# Mutating an antibody against an Aha1-like protein

The target is the Activator of Hsp90 ATPase homolog 1-like protein from Bacteroidota, and the binder is an antibody Fv.

Target sequence: MTKKNLSLSISVNASANEAIKKISQVSKWWAKKVKGKSVKLNDKFTVVFGETFVDFQITEFVPNKKVVWLVTDCNLHWINNKKEWNNTEVVFEISSVKGKTKIDFTHIGLTPAAECYEDCKIGWTEHITDSLVKFIEKGKGKPQ

Starting antibody: VH: EVQLVESGGGLVQPGGSLRLSCAASGYTFTTYSIHWVRQAPGKGLEWIGGILLLIGSSIFSPKFKGRFTISADTSKNTAYLQMNSLRAEDTAVYYCARGKFNRAIDYWGQGTLVTVSS VL: DIQMTQSPSSLSASVGDRVTITCRASSSGVSDFLHWYQQKPGKAPKLLIYSVDELQSGVPSRFSGSRSGTDFTLTISSLQPEDFATYYCQQSFFRSTFGQGTKVEIK

Modelled complex:
């Protein structure tokens, strides 16, 4: 049995600069309630979905190529292991493929062993493959 | 035109099994989710579970986990609900339904009746 | 699981009335994952409102949705003859649940 981190890949009709800039606008594609700043290395921000919150710090930023969000605390209110995302990492990697921009998303530490895995896979898939794509290409995402 | 057509309903004895099919057409099958929702005679709507076809992942109401499974054959644009260990209280009209972003259900089949009776 | 308590269970109204139906979530974790459906006897449900207040294509503008905390409201501003039906809310924060339904009857 392979214990793979959740990963998703999308291709967008936008520049790498536009893609990474749009990723940083978390309130436009992921969560309507976002506290703090999510643009630069060492920025700290919190996403809120009702009782659920996730605190992040940006620990790696390579212009037009990579951004890493470290989960520093969380409350996944609907599962028993409410801190399950603590010390996991959300990674976006940007590359060019055939005149388009490819975005490789990985949530390091989110594997099939996690209590929330099926729920979190659904949530990430919906926001990355639909909401974020629409925000990058058409300027309007579907934050929750 | 988006169409969802359920089949496979009918009379089954308690303890028996039944597989329902949901044939989808008129859209790109893998870009939406498929959900199963049932409604007992004179009662409200009850969500059973769903499958996100892009990633092949399914989720279920805890009530049905272990007895019911959801699968799909993307080459046939068809989703399935396998129901095992059926009980009289499982008697209902079973709908298959298409889930859009955030799992709101924008298209419903007409339903297929399952009757669990000796 | 987040439970949805829908009220009232039934109501009688006249054509032209303003009608409100409420769903209360057991948790604020519902966020904006709240949708409204109309169902007429012998028919499949029909989506009216998704994500609290987004009107589904083809649904008349007399239907609207709103929230206050964990209370979600469907409003029909001026009831029409075709609006006599049963209405359901659905929360879809991962594992969906439906409210028990509200039957709107002609007075």
């Amino acid at each position: 049995m392979t214990k793979k981190n959740l990963s998703l890949s999308i291709s967008v009709n936008a520049s790498a600069n536009e893609a990474i800039k749009k990723i940083s606008q978390v309130s436009k594609w992921w969560a309507k309630k976002v506290k703090g700043k999510s643009v630069k290395l060492n920025d700290k921000f919190t996403v809120v979905f009702g009782e659920t919150f996730v605190d992040f710090q940006i620990t790696e930023f390579v212009p037009n190529k990579k951004v890493v969000w470290l989960v520093t605390d969380c409350n996944l209110h609907w599962i028993n292991n409410k801190k399950e995302w603590n010390n996991t990492e959300v990674v976006f990697e940007i590359s060019s493929v055939k005149g388009k921009t490819k975005i490789d998303f990985t949530h390091i530490g989110l594997t099939p062993a996690a209590e929330c895995y099926e729920d979190c896979k659904i949530g990430w898939t919906e926001h990355i493959t639909d909401s974020l794509v629409k925000f990058i290409e058409k300027g309007k995402g579907k934050p929750q | 035109e988006v169409q969802l057509v359920e089949s496979g309903g009918g009379l089954v004895q308690p303890g028996g099994s039944l597989r329902l099919s949901c044939a989808a057409s008129g859209y790109t099958f893998t870009t939406y989710s498929i959900h199963w929702v049932r409604q007992a005679p004179g009662k409200g709507l009850e969500w059973i579970g769903g499958i996100l076809l892009l990633i092949g992942s399914s989720i279920f109401s805890p009530k049905f986990k272990g007895r019911f499974t959801i699968s799909a054959d993307t080459s046939k644009n068809t989703a399935y609900l396998q129901m095992n260990s059926l009980r009289a209280e499982d008697t209902a009209v079973y709908y298959c339904a298409r889930g859009k972003f955030n799992r709101a259900i924008d298209y419903w089949g007409q339903g297929t009746l399952v009757t669990v009776s000796s | 699981d987040i439970q949805m308590t829908q009220s009232p269970s039934s109501l009688s109204a006249s054509v032209g009335d303003r009608v409100t139906i409420t769903c209360r979530a057991s948790s604020s974790g519902v966020s904006d994952f709240l949708h409204w459906y109309q169902q007429k006897p012998g028919k499949a449900p029909k989506l009216l409102i998704y994500s609290v207040d987004e009107l589904q294509s083809g649904v008349p503008s007399r239907f609207s949705g709103s929230r206050s905390g964990t209370d979600f409201t469907l409003t029909i501003s001026s009831l029409q003859p075709e609006d006599f039906a049963t209405y359901y809310c659905q929360q879809s924060f991962f594992r969906s649940t439906f409210g028990q339904g509200t039957k709107v009857e002609i007075k």

The site centers on a helical stretch from E118 to D130, where acidic side chains surround the hydrophobic I122. Nearby lie loops carrying K32, E51, H77, W78, K142 and Q144.

Antibody residues take the prefix H: (heavy) or L: (light) and are numbered sequentially along each chain, while target residues have no prefix. Every structure and outcome here is computed, with designs judged at their predicted interfaces and nothing measured. Each design is built on the running best, initially the starting antibody, and compared with it.

## H:I59F and L:R95S

H:I59 rests on I122, and L:R95 forms a salt bridge with D119. What happens when they become phenylalanine and serine?

The design underperforms in silico, and its position on the target is uncertain. Serine cannot replace the charge pair, and the ring may fit poorly, but the two effects cannot be separated.

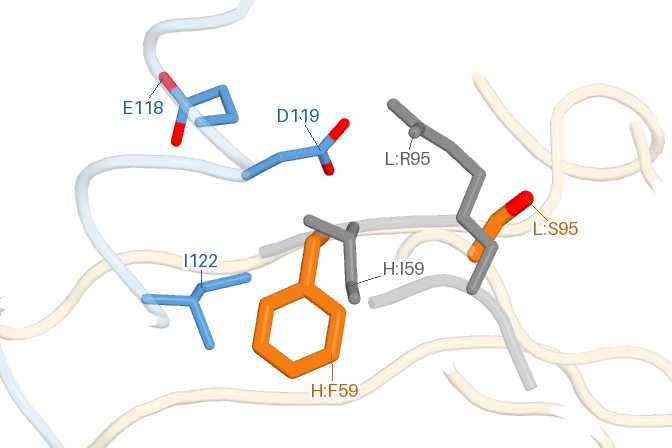
H:I59F and L:R95S near E118, D119 and I122, with old side chains in gray, new ones in orange and target residues in blue. These views use one predicted model apiece and draw its polar contacts as dashes; the discussion ignores those that don't recur across predictions.

## H:K100L and L:G29D

H:K100 has no stable contact, while L:G29 only grazes F49, G50, E51 and H77. How do leucine and aspartate fare?

They outperform the start by a wide margin in silico, giving a new running best. L:D29 hydrogen-bonds to H77 and lies against it, while L:F93 loses its H77 contact. H:L100 still has no steady partner. The new polar anchor is a plausible cause, though the leucine may contribute indirectly.

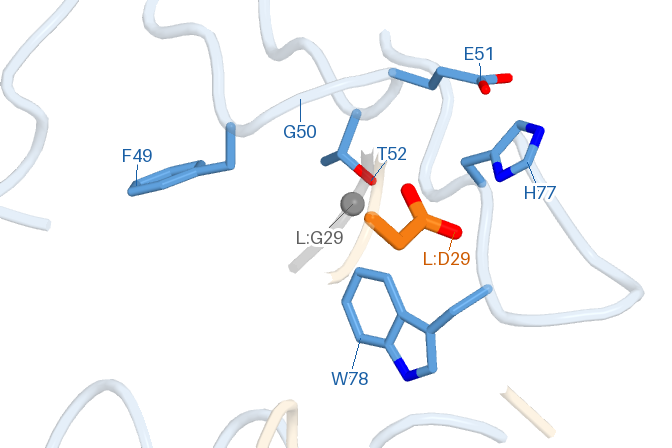
L:G29D among F49, G50, E51, T52, H77 and W78.

## H:L52V and H:S58W

H:L52 sits against I122 and T125, and H:S58 brushes E118. Can CDR-H2 take a shorter side chain alongside a much larger one?

This pair underperforms badly in silico, and no reliable binding arrangement emerges. Valine may fall short of the helix, tryptophan may crowd it, or both.

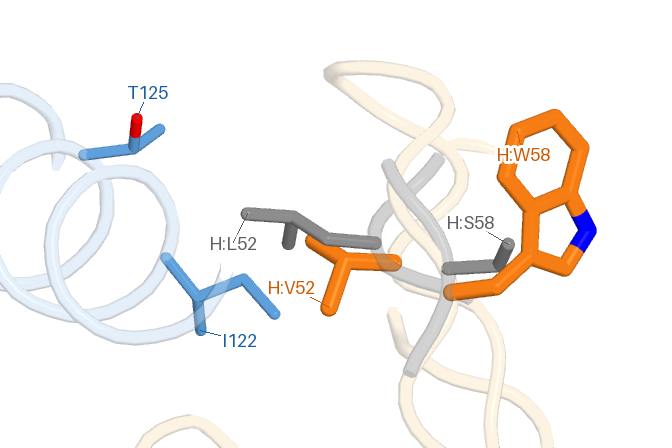
H:L52V and H:S58W beside I122 and T125.

## H:F101W and L:D29L

H:F101 leans on K142 and Q144, while L:D29 holds H77. What do a bigger ring and a leucine do here?

In silico, the design underperforms heavily, and the complex cannot be modelled with confidence. Leucine cannot make aspartate's side-chain hydrogen bond, a likely cost, although the tryptophan may also be responsible.

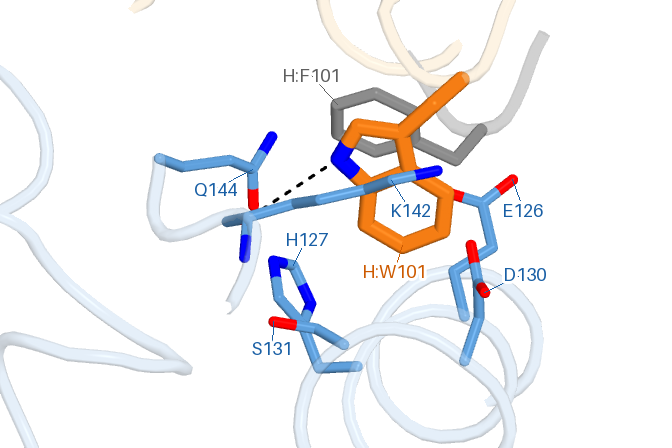
H:F101W with E126, H127, D130, K142 and Q144.

## L:S27M

L:S27 makes only glancing contact with H77. Does the longer methionine suit this spot?

It underperforms in silico, even though L:M27 now lies against H77. The added contact does not explain the decline, but a larger side chain might disturb how CDR-L1 sits.

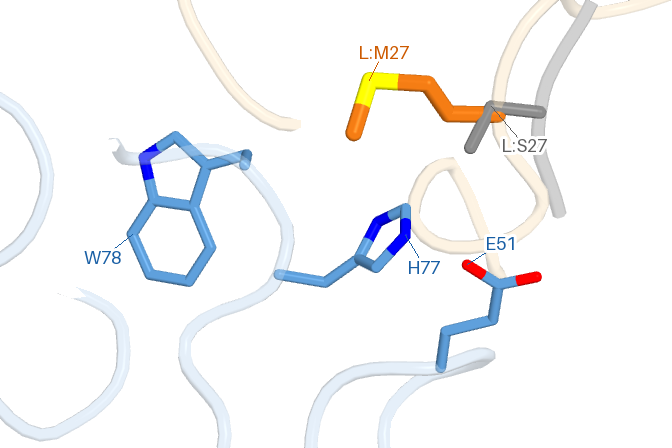
L:S27M near E51, H77 and W78.

## H:S58R and L:D29E

H:S58 skims E118, and L:D29 hydrogen-bonds to H77. What if the first gains a positive charge and the second grows by one carbon?

The result underperforms sharply in silico, with no dependable placement. Glutamate keeps the charge but may overshoot the hydrogen-bond geometry. Alternatively, position H:58 may have no room for arginine.

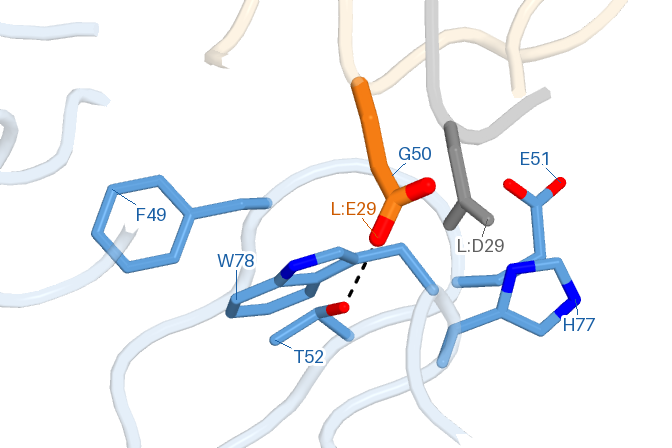
L:D29E among F49, G50, E51, T52, H77 and W78.

## L:F94I

L:F94 nestles against W78 and D119. Can isoleucine stand in for the ring?

The swap underperforms in silico. L:I94 touches the same two residues. Elsewhere, H:S57 meets I122 and L:D29 gains hydrogen bonds to the E51 and T52 backbone, while L:S28 loses one to E51. A broad, flat ring probably complements W78 better than a branched chain does.

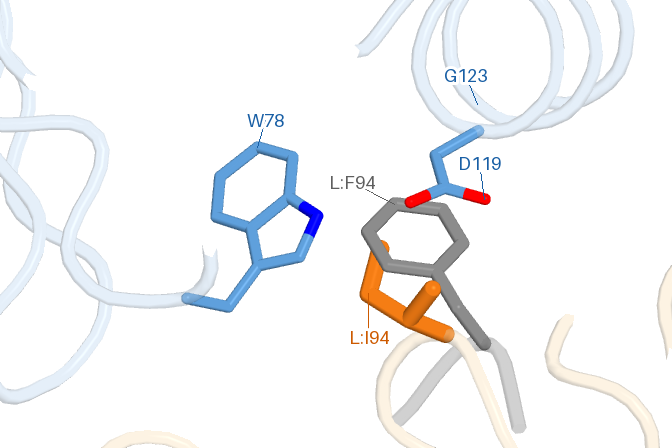
L:F94I beside W78, D119 and G123.

## L:S27K and L:F94H

L:S27 lightly touches H77, and L:F94 lies on W78 and D119. Are lysine and histidine a match for these surfaces?

Together they underperform by a long way in silico, leaving the docking uncertain. Histidine is aromatic but smaller and more polar than phenylalanine, and lysine adds length at L:27. Either could be the cause.

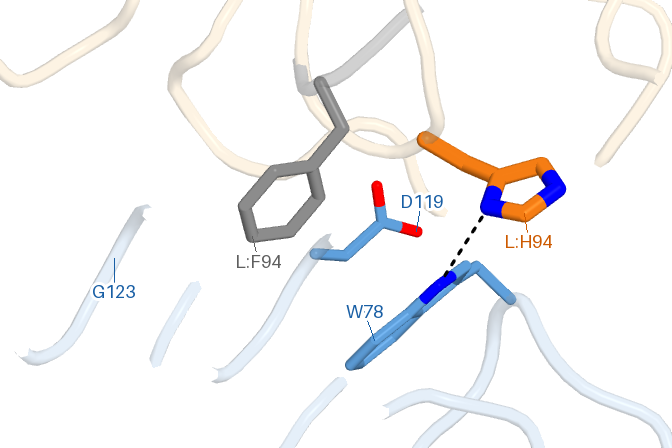
L:F94H beside W78, D119 and G123.

## L:R95N

L:R95 pairs with the negative charge of D119. Will a neutral amide serve?

Asparagine underperforms severely in silico, and the prediction finds no convincing pose. This lone mutation suggests that arginine's charge and reach matter, since asparagine lacks both, as did the earlier serine.

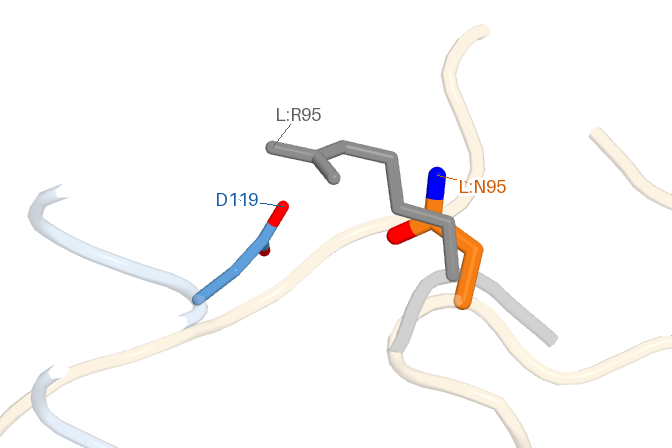
L:R95N and the target's D119.

## H:L54F

In the running best, H:L54 just reaches T125 and T129. What does a ring change?

The design comes out about level in silico and is not kept. H:F54 only skims T129. H:I55 and H:S57 gain contact with I122, and the H:G56 backbone hydrogen-bonds to K121, but H:L52 leaves T125 and L:S28 loses its bond to E51. Position H:54 seems too peripheral for the swap to matter.

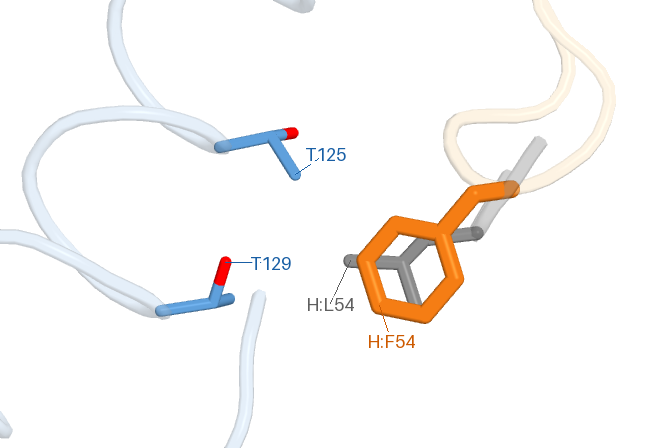
H:L54F near T125 and T129.

## L:S27Y

L:S27 sits at the edge of H77. How does an aromatic neighbor for that histidine perform?

Tyrosine underperforms drastically in silico. Like methionine, it does settle against H77, so more contact is evidently not enough. The loop may need a small residue here to seat properly.

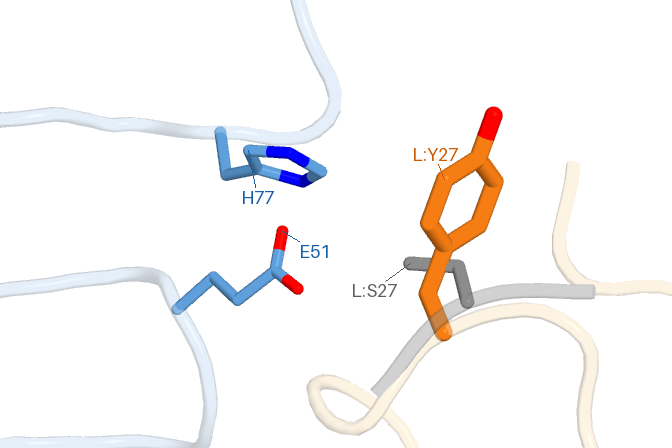
L:S27Y near E51 and H77.

## H:R103E

H:R103 makes a salt bridge with E126. What follows from reversing its charge?

The mutation outperforms the running best in silico and is carried forward. H:E103 forms a salt bridge with K142, despite lying near the like-charged D130. H:L52 and H:L100 now meet E126 and H:S57 meets I122, while H:F101 leaves K142. Changing partners appears to let the heavy-chain loops fit the helix more closely.

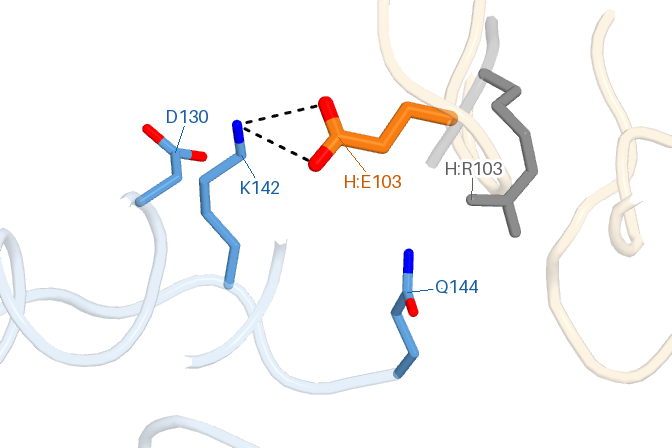
H:R103E with D130, K142 and Q144, the old binder laid onto the new pose.

## H:A104P

H:A104, in CDR-H3, has no consistent contact with the target. Does proline make a difference?

It outperforms alanine in silico, and this design becomes the running best. H:P104 has no steady contact either, so contacts do not explain the gain. Proline restricts the backbone and may hold the loop in a useful shape.

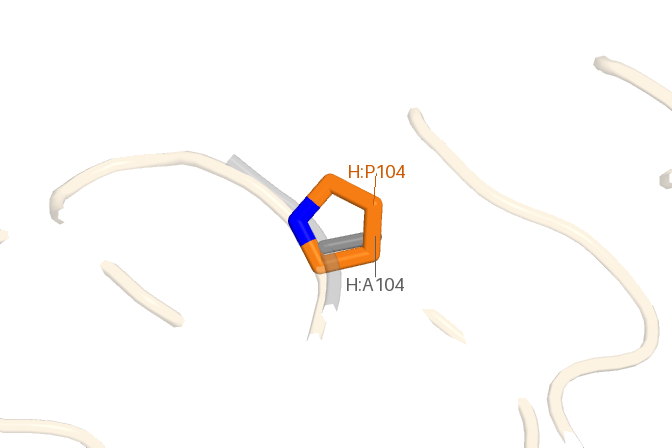
H:A104P, with no target residue close enough to be drawn.

## L:S27P and L:F94S

L:S27 grazes H77, while L:F94 now covers W78, D119, I122 and G123. How do proline and serine compare?

The combination underperforms greatly in silico. Neither new residue holds a steady contact. H:L100 gains D130 and the H:N102 backbone bonds to E126, but H:L52 leaves E126, and the L:S28–E51 and L:D29–H77 hydrogen bonds disappear. Serine probably leaves the ring's space empty, and proline may reshape CDR-L1.

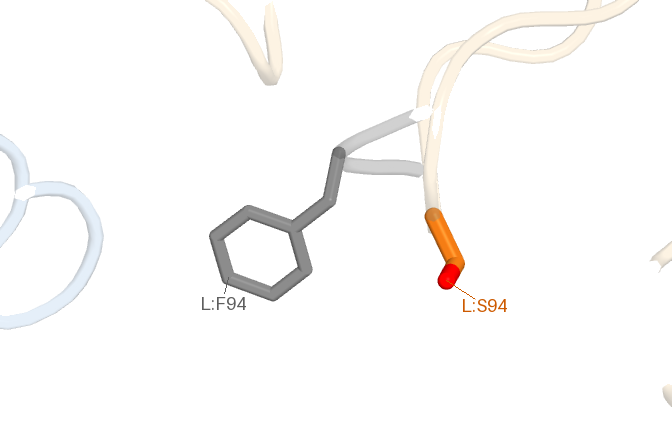
L:F94S, with the old binder laid onto the new pose.

## H:N102F and L:F33N

H:N102 hydrogen-bonds to Q144 through its backbone, and L:F33 rests on the same residue. What if they trade side chains?

The exchange outperforms the running best in silico and takes its place. H:F102 spreads over G123, E126, H127 and Q144, with backbone hydrogen bonds to E126 and Q144. L:N33 also hydrogen-bonds to Q144.

Nearby, H:I59 gains E118, and H:E103 presses against K142 while nearing the like-charged E126. H:L52 and H:F101 lose side-chain contact with E126, and L:S28 loses a bond to E51. The ring probably fills space beside G123, which has no side chain, while the amide suits glutamine. Neither mutation can be credited alone.

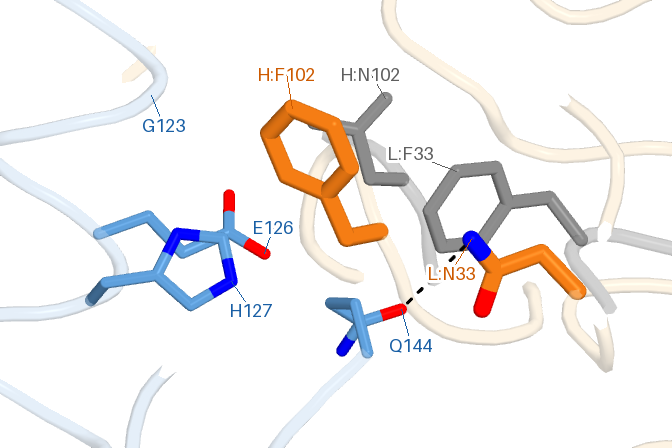
H:N102F and L:F33N around G123, E126, H127 and Q144.

## H:I59G and L:F93I

H:I59 lies across E118 and I122, and L:F93 sits against W78. Are smaller residues enough?

In silico, the pair underperforms substantially. H:G59 hardly reaches I122, and L:I93 leaves W78 and merely brushes Q144. H:L52 and H:S57 also lose I122. Uncovering these two hydrophobic residues is the likely cost, though each mutation's share is unknown.

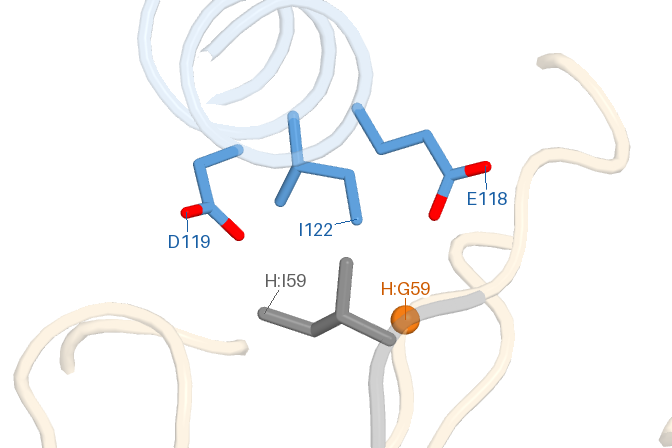
H:I59G near E118, D119 and I122.

## What this target wants from a binder

The overall best design carries H:K100L, H:N102F, H:R103E, H:A104P, L:G29D and L:F33N. It far outperforms the start in silico, with a confidently predicted interface.

Final antibody: VH: EVQLVESGGGLVQPGGSLRLSCAASGYTFTTYSIHWVRQAPGKGLEWIGGILLLIGSSIFSPKFKGRFTISADTSKNTAYLQMNSLRAEDTAVYYCARGLFFEPIDYWGQGTLVTVSS VL: DIQMTQSPSSLSASVGDRVTITCRASSSDVSDNLHWYQQKPGKAPKLLIYSVDELQSGVPSRFSGSRSGTDFTLTISSLQPEDFATYYCQQSFFRSTFGQGTKVEIK

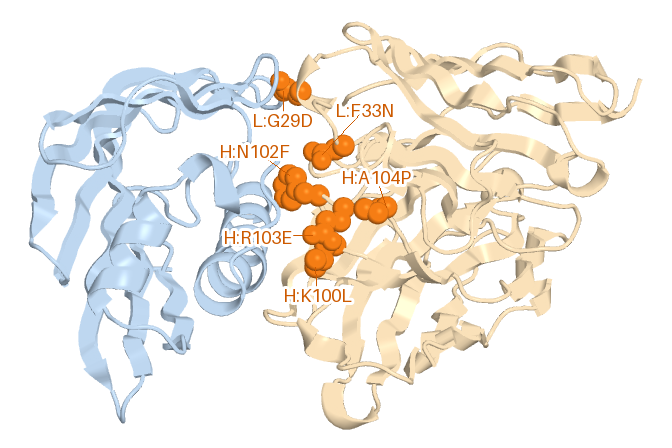
The whole final complex, with the target in pale blue, the binder in pale orange and side chains that differ from the start as orange spheres.

The predictions favor hydrophobic cover for the helix and W78. H:L52, H:I59 and H:F101 gather on I122, H:F102 lies over G123 and H127, and L:F93 and L:F94 meet W78. Proline at H:104 seems to support this fit indirectly.

Around that core, they favor well-placed polar partners: arginine at L:95 for D119, glutamate at H:103 for K142, aspartate at L:29 for H77 and T52, and asparagine at L:33 for Q144. L:D32 also pairs with K32, though it is never varied. The preferences at H:100, H:102, L:29 and L:33 rest on paired mutations and are less certain.

The predictions argue against replacing the small serine at L:27, the phenylalanine at L:94 or the arginine at L:95. More tentatively, they disfavor bulk at H:58, leucine or glutamate at L:29, and smaller residues at H:52, H:59 and L:93.